**A run of antibody edits against a PLAT domain-containing protein from Bacillota**

The residue that stands out on this site is a phenylalanine in a loop, a greasy ring offered to solvent where a binder can cover it. Strands beside it add more hydrophobic side chains and two lysines. The target is a PLAT domain-containing protein from Bacillota, and the binder is an antibody Fv with a heavy chain (HC) and a light chain (LC). Nothing was tested at the bench: the structures and the binding outcomes alike are a model's predictions.

Target: MSAILPQINDQFYFIDKLVVIVKVFLNFQLAKVRYILSVETFIVDINVLKLDADYSSSISIKLLGVEGS

Starting binder: VH: QVQLVQSGGEVKKPGASVKVSCKASGYTSTDYFFSWVRQAPGQGLEWMGWIFNDPGHKKYAQKVQGRVSMTIDTHTSTANMELRSLRSDDTAVYYCAKSIDREDDYYYSDVMDVWGQGTTVTVSS VL: DVVMTQSPLSLPVTLGQPASISCRSSQSLPELIAYISRSWFQQRPGQSPRRLIYKLSSLDSGVPDRFSGSGSGTDFTLKISRVEAEDVGVYYCMQVVQGTITFGGGTKVEIK

Computed backbone of the complex, before any changes:
């Protein structure tokens, strides 16, 4: 298995934005993260964190011009 | 010190639902898991599920998947477990248990270090 | 699904003598995961369960040092060096892997 164990202060993409690892709840497959320039933390499933950005949702929203005025 | 106080015992008929509540006091951690474990008369401990205080994160044991719902009211520090479509083999003492976040080893997360007093649920016709 | 096999099911002991309880997981785990995932609980008659051991071998607060935990591979053990009357009850091993919590079937400790 070549999976990387997340470490404190590691950076990963959550969807299309970078987050910093604050704490790992390894036996529950969860991590506490924050966006790079934020002090606010939130919990994510470790398995949704990526080395590369996932723009699929964001690209769809931007390309469609979701809000007119 | 953390204390967990559960709601009182209940008698239900098959097909009904039950909701058991668990209130935490003396609590200072911002990260915690509430777990629910039941024990049928004369039997061992059976895990039912856990919920993290962020509403998006929970896991249920396969045996009760589809019949159980777990929630936390973070304002009141109260966990609730609802079990639907009750059967006679759901008769048990239902325990809540809580983790306390601690600075320990790199990846360790506390599990079930504080337990409630238990709530007896009896399902009979 | 993970199966936790606990033995013996019943353990009558003489006061002051040692006791040993074994637990075997059907799931093989990397050493770090096994270490962080394994705990022991005590349930005295008429009481809620109480955690004794976490992280395989670490004593919980207020637990006497006559209790010890150890293990490797799929097997882990709870030992009581000198059984006292207050040790009567049912003991459960437990494992948490990928968010799934599994208890052993229990071992009833009695004074004979």
């Amino acid at each position: 298995m070549s999976a990387i164990l997340p470490q404190i202060n590691d950076q990963f993409y959550f969807i299309d934005k970078l987050v910093v690892i604050v704490k790992v709840f390894l036996n529950f497959q969860l991590a506490k993260v924050r966006y790079i320039l934020s002090v606010e933390t939130f919990i994510v499933d470790i398995n949704v964190l990526k080395l590369d950005a996932d723009y699929s949702s964001s690209i769809s929203i931007k390309l469609l011009g979701v809000e007119g005025s | 010190q953390v204390q967990l106080v559960q709601s009182g015992g209940e008698v239900k008929k098959p097909g009904a639902s039950v909701k058991v509540s668990c209130k935490a006091s003396g609590y200072t951690s911002t990260d915690y898991f509430f777990s629910w474990v039941r024990q049928a008369p004369g039997q061992g401990l059976e895990w039912m599920g856990w919920i993290f205080n962020d509403p998006g994160h929970k896991k249920y044991a396969q045996k009760v998947q589809g019949r159980v719902s777990m929630t936390i009211d973070t304002h009141t520090s109260t966990a609730n477990m609802e079990l639907r479509s009750l059967r006679s083999d759901d008769t048990a003492v239902y325990y809540c248990a809580k983790s306390i976040d601690r600075e320990d080893d790199y990846y360790y997360s506390d599990v079930m270090d504080v337990w409630g007093q238990g709530t007896t649920v009896t399902v009979s016709s | 699904d993970v199966v936790m096999t606990q033995s013996p099911l019943s353990l009558p002991v003489t006061l002051g003598q040692p006791a040993s309880i074994s637990c075997r997981s059907s799931q093989s785990l990397p050493e770090l995961i096994a270490y962080i995932s394994r705990s022991w609980f005590q349930q005295r008659p008429g009481q809620s369960p109480r955690r004794l051991i976490y992280k395989l071998s670490s004593l919980d607060s207020g637990v006497p040092d006559r209790f010890s935990g150890s293990g490797s591979g799929t097997d882990f053990t709870l030992k009581i060096s000198r059984v006292e009357a207050e040790d009567v009850g049912v003991y459960y091993c437990m494992q948490v892997v990928q968010g799934t919590i599994t208890f052993g079937g229990g071992t009833k400790v009695e004074i004979k």

Numbering simply counts along each chain. The phenylalanine is target F28, and in the starting design HC F33, W50, S109 and V111 and LC V96 all lie against it. HC D31 and D101 form salt bridges with target K32 and K23. This design is the first baseline, and each step edits the current baseline.

Step 1 makes two edits, HC Y108F in CDR-H3 and LC I36M in CDR-L1. Y108 only grazes target K23, while I36 rests on L26 and N27. Engineered into the baseline, the pair is predicted to preserve binding to the target, and the baseline stays. F108 still makes only light contact, now with K23 and N27, and M36 keeps L26 while its backbone hydrogen-bonds to N27. Both replacements remain hydrophobic, which probably explains the small effect.

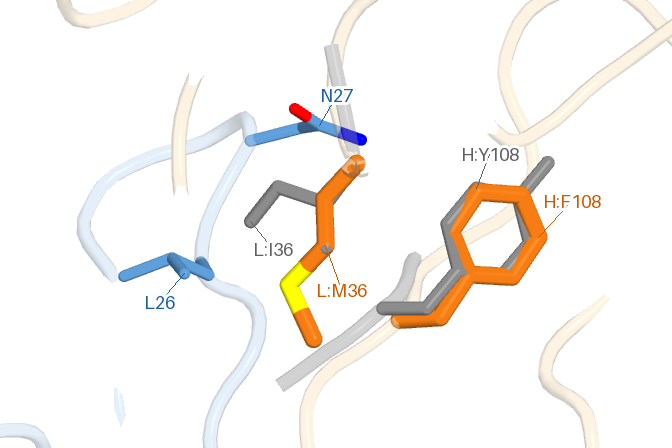
HC Y108F and LC I36M near target L26 and N27, with the old side chains in gray, the new ones in orange and the target's residues in blue. Only one of the repeated predictions is pictured each time, with dashes for its possible hydrogen bonds; the text counts only contacts that most of the models share.

Step 2 combines HC F33M, Y107F and S109D. F33 covers F28 and L30. Y107 sits among L5, V24 and L26, and its side chain hydrogen-bonds to the backbone of P6. S109 touches F25 and F28. The predicted effect of the trio is neutral for binding, so the baseline is unchanged. M33 loses L30, D109 loses F28, and F107 gives up the hydrogen bond but keeps all three hydrophobic neighbors. That retained packing may be what matters most at 107.

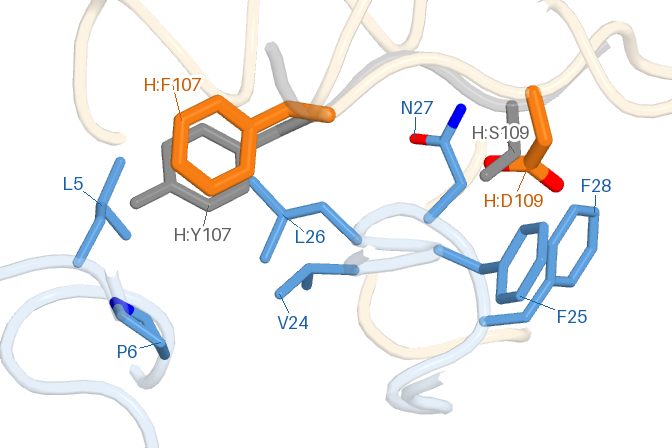
HC Y107F and S109D beside target L5, P6, V24, F25, L26, N27 and F28.

Step 3 edits CDR-H2 twice, with HC F52A and H57M. F52 contacts F25 and I43. H57 lies on L30, I43 and V44, and its side chain hydrogen-bonds to the backbone of I43. Once the double variant is adopted, the binder is predicted to bind the target more loosely, and it is dropped. A52 reaches only I43, while M57 touches L30 and D45 without the hydrogen bond. Lost aromatic bulk is a plausible cause, though the two edits can't be separated.

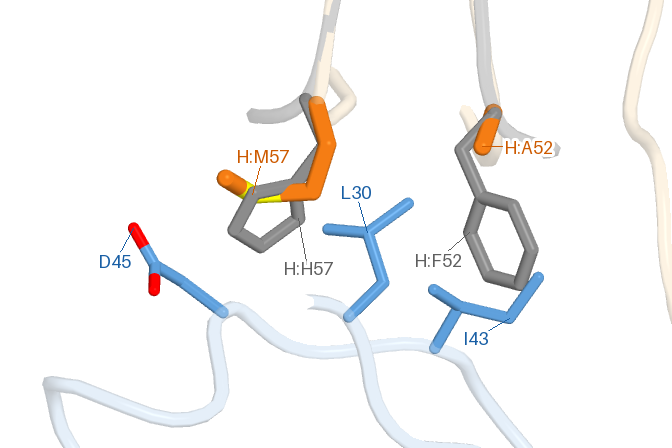
HC F52A and H57M near target L30, I43 and D45.

Step 4 pairs HC F52G with HC Y106H in CDR-H3. F52 again starts on F25 and I43; Y106 starts on Q7 and I8, with a side-chain hydrogen bond to the backbone of I8. Predicted affinity class for the pair: unaltered, and the baseline stands. G52 has no steady contact, and H106 just brushes I8. HC V111 does pick up N27, but the contacts don't really explain why so much can be lost at no predicted cost.

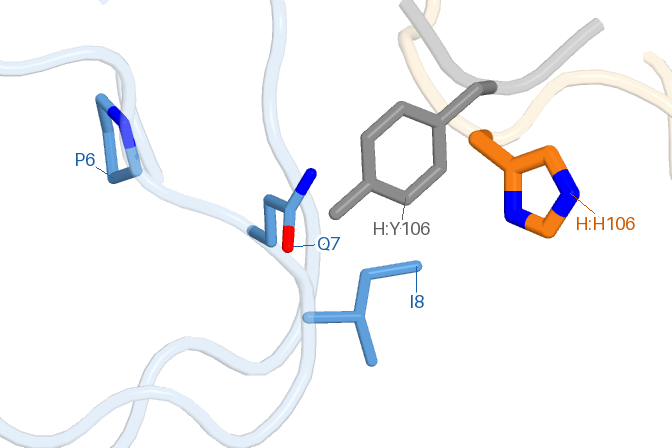
HC Y106H beside target P6, Q7 and I8.

Step 5 moves to the light chain, with L32F in CDR-L1 and Q98G in CDR-L3. L32 has no steady target contact, whereas Q98 pairs backbone to backbone with N27 and lies on Q29. Engineered into the baseline, these edits are predicted to tighten binding to the target, and they are carried forward. F32 now reaches L5, while G98 loses the N27 pairing and nearly all of Q29. The new aromatic contact with a leucine is a likely contributor, but Q98G came with it and neither is isolated.

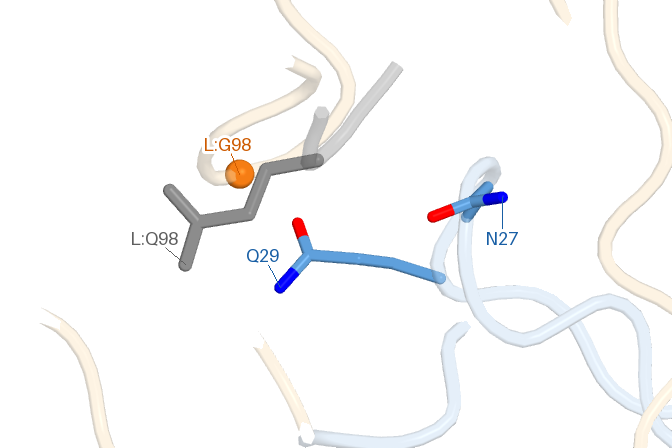
LC Q98G near target N27 and Q29.

Step 6 tries HC Y108D with LC G98I. In the new baseline, Y108 pairs through its backbone with V24 and L26 and lies on F25; G98 makes only slight contact with Q29. The predicted effect is unfavorable for binding, and the baseline is kept. Yet D108 gains a salt bridge with K23, and I98 reaches Q29, L64 and V66. D108 does lose the L26 pairing, but on balance the contacts don't account for the result.

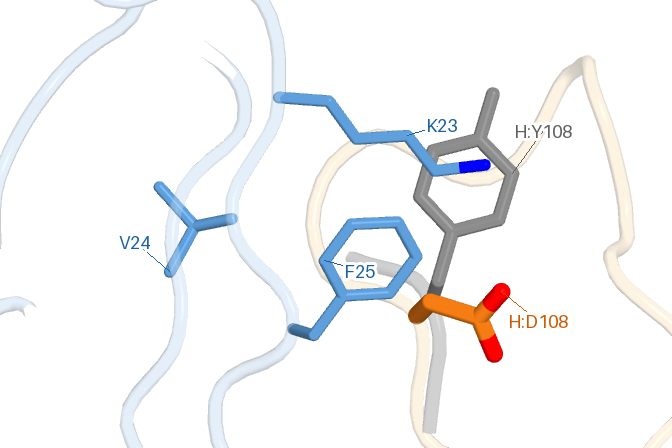
HC Y108D beside target K23, V24 and F25.

Step 7 edits HC W50A and F52N, both in CDR-H2. W50 covers F28 and L30, and F52 touches F25, L30 and I43. Once this variant is adopted, the binder is predicted to bind the target far more loosely, and it is rejected. The model no longer places the binder reliably, so there are no new contacts to compare. Removing two large aromatics from a greasy patch is the probable reason. Since F52G was tolerated in step 4, W50 draws more suspicion, but that isn't proof.

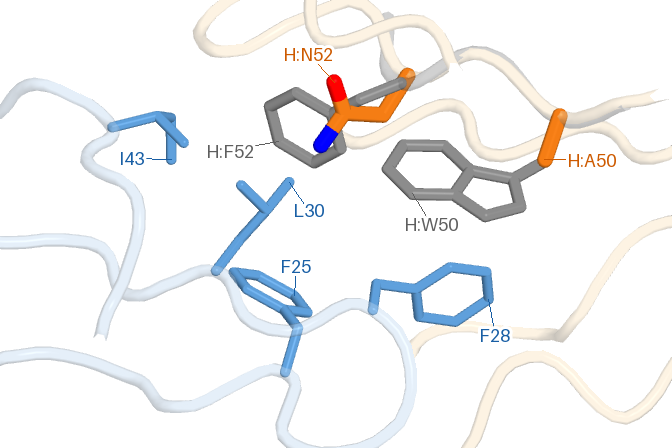
HC W50A and F52N against target F25, F28, L30 and I43.

Step 8 joins HC Y107L to LC I33E. Y107 has its familiar place among L5, V24 and L26, with the hydrogen bond to P6, while I33 only skims L5 and L26. Predicted affinity class for the pair: unaltered, so the baseline remains. L107 keeps only V24, and E33 lightly meets A3. HC Y106 gains packing and backbone pairing with V24, which may offset some of the loss.

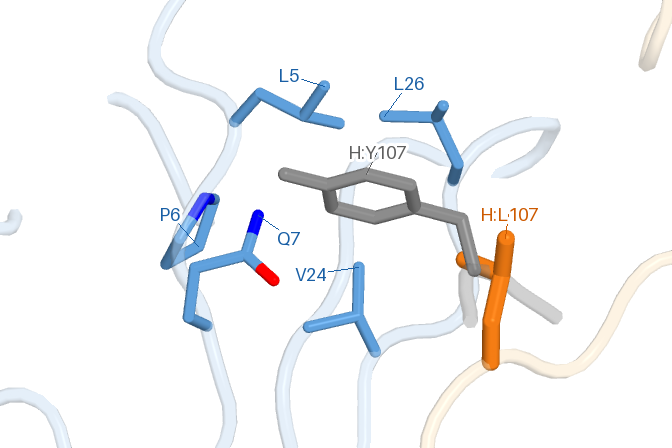
HC Y107L near target L5, P6, Q7, V24 and L26.

Step 9 makes three edits, HC H57Y, HC Y106D and LC F32R. H57 contacts L30 and I43 and hydrogen-bonds to the I43 backbone, Y106 lies on Q7, and F32 lies on L5. Engineered into the baseline, the trio is predicted to preserve binding, and nothing is carried forward. Y57 reproduces every contact of H57, as an aromatic ring with a polar group plausibly can. D106 has only faint contacts, while R32 stays on L5 and its side chain hydrogen-bonds to the A3 backbone.

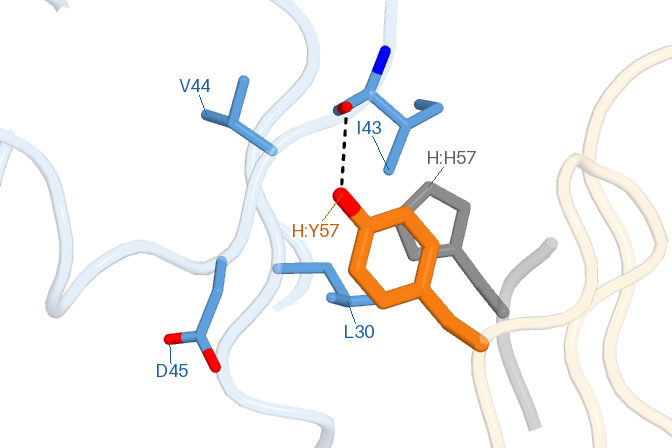
HC H57Y beside target L30, I43, V44 and D45.

Step 10 tests HC Y108S and V111I. Y108 pairs with V24 and L26 and touches F25, and V111 covers N27 and F28. The predicted effect is neutral for binding, and the baseline holds. S108 keeps F25 and the V24 pairing but loses L26, while I111 keeps both of its neighbors. The V24 pairing uses the backbone, so it can survive a change of side chain.

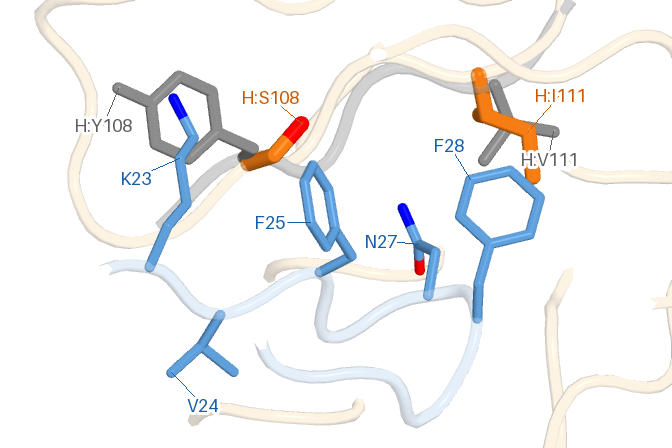
HC Y108S and V111I near target K23, V24, F25, N27 and F28.

Step 11 brings HC F33Y, HC Y107D and LC S37H. F33 covers F25, F28 and L30; Y107 has the same contacts as in step 8; S37 just meets N27. Once the triple variant is adopted, the binder is predicted to bind the target much more loosely, and it is discarded. Again the model finds no dependable placement. Phenylalanine and leucine were tolerated at 107, so a charged aspartate among L5, V24 and L26 is the leading suspect, though not an isolated one.

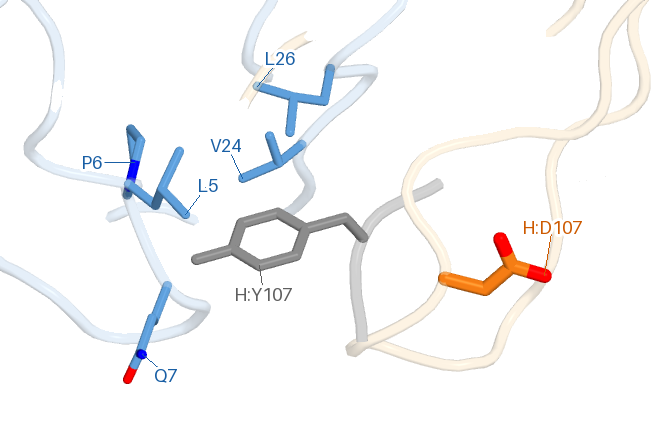
HC Y107D against target L5, P6, Q7, V24 and L26.

Step 12 pairs HC D31Q with HC H57E. D31 forms salt bridges with K23 and K32 and touches F25, while H57 has its L30 and I43 contacts and its hydrogen bond. Predicted affinity class for the pair: compromised, and the baseline stays. Q31 scarcely reaches K32, and E57 keeps its neighbors but not the hydrogen bond. Neutral glutamine cannot form a salt bridge with lysine, which probably contributes.

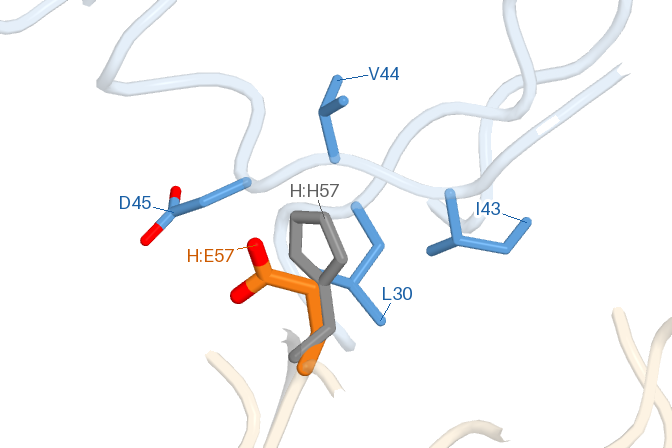
HC H57E near target L30, I43, V44 and D45.

Step 13 makes HC Y106F and LC G99S. Y106 lies on Q7, and G99 has slight contact with N27 and Q29. Engineered into the baseline, the pair is predicted to tighten binding, and both edits are carried forward. F106 now spans P6, Q7, I8, I21, V22, K23 and V24 and pairs through its backbone with V24; S99 contacts F28 and Q29. Without tyrosine's hydroxyl, the ring may settle more easily among hydrophobic neighbors, though G99S may share the credit.

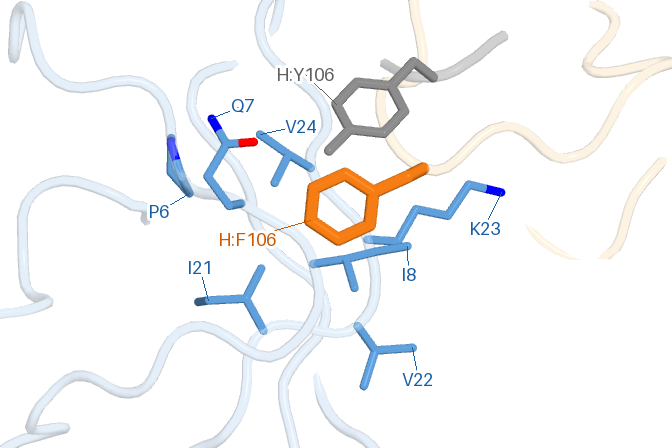
HC Y106F beside target P6, Q7, I8, I21, V22, K23 and V24.

Step 14 combines HC F106P, HC Y108K and LC G98T. F106 has the broad contacts just described, Y108 touches K23, F25 and F28 and pairs with V24, and G98 grazes Q29. The predicted effect is neutral for binding, so the baseline stands. P106 keeps only traces of I8 and V24, K108 lies on K23, V24 and F25, and T98 adds nothing. The contacts don't explain how so much packing at 106 can go without a predicted penalty.

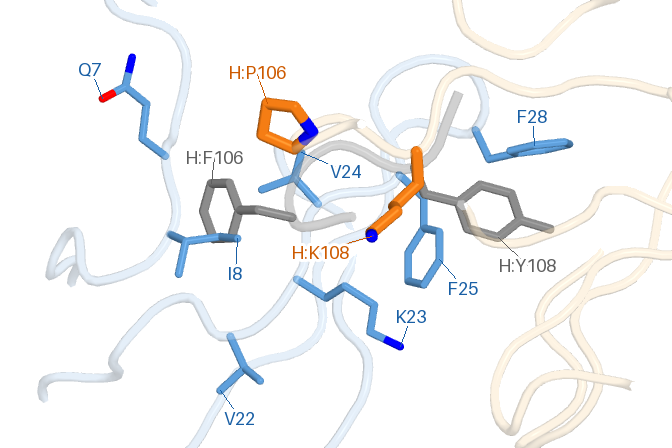
HC F106P and Y108K near target Q7, I8, V22, K23, V24, F25 and F28.

Step 15 introduces HC G56R, LC I36H and LC I101F. G56 and I101 have no steady target contact; I36 lies on L26, with its backbone hydrogen-bonded to N27. Once this variant is adopted, the binder is predicted to bind the target more tightly, and it becomes the baseline. R56 still touches nothing, H36 repeats the contacts of I36, and F101 now meets F28. That aromatic contact is the clearest candidate reason, but the three edits arrived together.

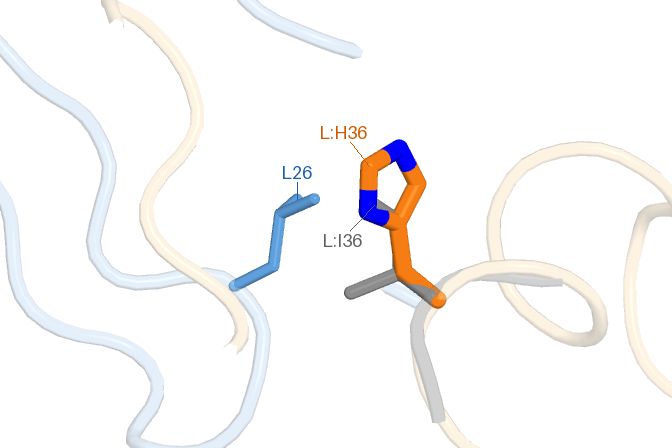
LC I36H beside target L26.

Step 16 edits HC H57F and LC S58D, the latter in CDR-L2. H57 now lies on L30, I43 and V44, and S58 touches nothing. Predicted affinity class for the pair: unaltered, and the baseline is retained. F57 has the same three neighbors, and D58 remains out of contact. One aromatic ring appears to stand in for another.

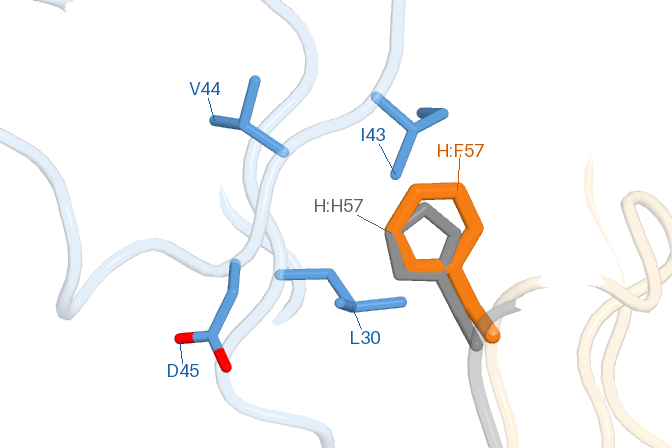
HC H57F near target L30, I43, V44 and D45.

Step 17 repeats HC H57F, this time with HC M112L. H57 has the same three contacts, and M112 has none. Engineered into the baseline, the pair is predicted to preserve binding, and it is not adopted. F57 again keeps L30, I43 and V44, and L112 stays clear of the target. The swap of one hydrophobic side chain for another at 112 plausibly matters little.

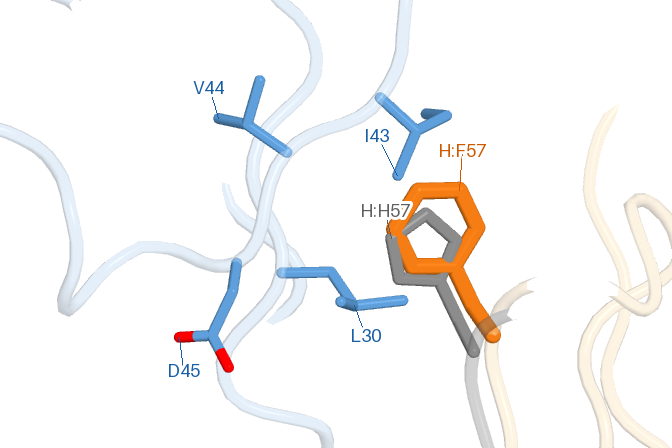
HC H57F with target L30, I43, V44 and D45.

The best design overall is therefore the baseline set in step 15, carrying HC G56R and Y106F and LC L32F, I36H, Q98G, G99S and I101F. It is predicted to bind far better than the start, with moderate confidence in its modelled interface.

Best design: VH: QVQLVQSGGEVKKPGASVKVSCKASGYTSTDYFFSWVRQAPGQGLEWMGWIFNDPRHKKYAQKVQGRVSMTIDTHTSTANMELRSLRSDDTAVYYCAKSIDREDDFYYSDVMDVWGQGTTVTVSS VL: DVVMTQSPLSLPVTLGQPASISCRSSQSLPEFIAYHSRSWFQQRPGQSPRRLIYKLSSLDSGVPDRFSGSGSGTDFTLKISRVEAEDVGVYYCMQVVGSTFTFGGGTKVEIK

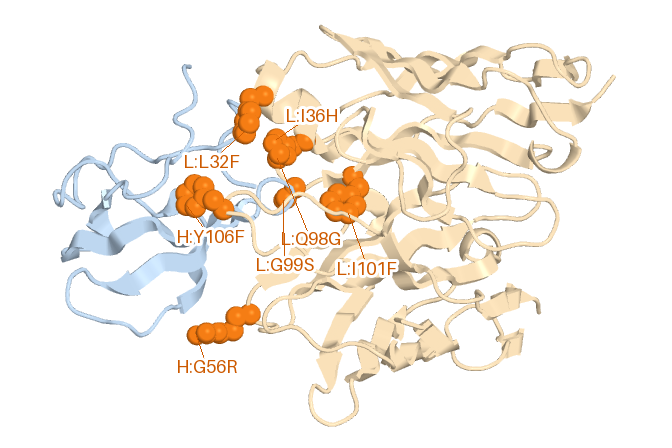
The whole final complex, with the target in pale blue, the binder in pale orange and the side chains that differ from the start as orange spheres.

What the predictions favor is a hydrophobic, largely aromatic surface with acidic residues placed at the lysines. HC W50 and F33 cover target F28 and L30; keep W50 large, since its one replacement, made alongside F52N, coincided with a severe predicted loss. HC 57 favors an aromatic ring over L30 and I43: histidine, tyrosine and phenylalanine all serve, while methionine and glutamate appeared only in weaker combinations. HC 107 needs a hydrophobic side chain among L5, V24 and L26, and aspartate there is best avoided.

HC D31 suits K32, and in the final model D101 and D104 both form salt bridges with K23. Phenylalanine at HC 106, LC 32 and LC 101 came in with predicted gains, but always in company, and 106 also tolerated histidine, aspartate and proline. HC 108 accepts several side chains, with aspartate the doubtful one, and HC 52 gives no clear rule. Finally, a longer list of contacts is not proof of a better binder: step 6 added several and was still predicted to lose.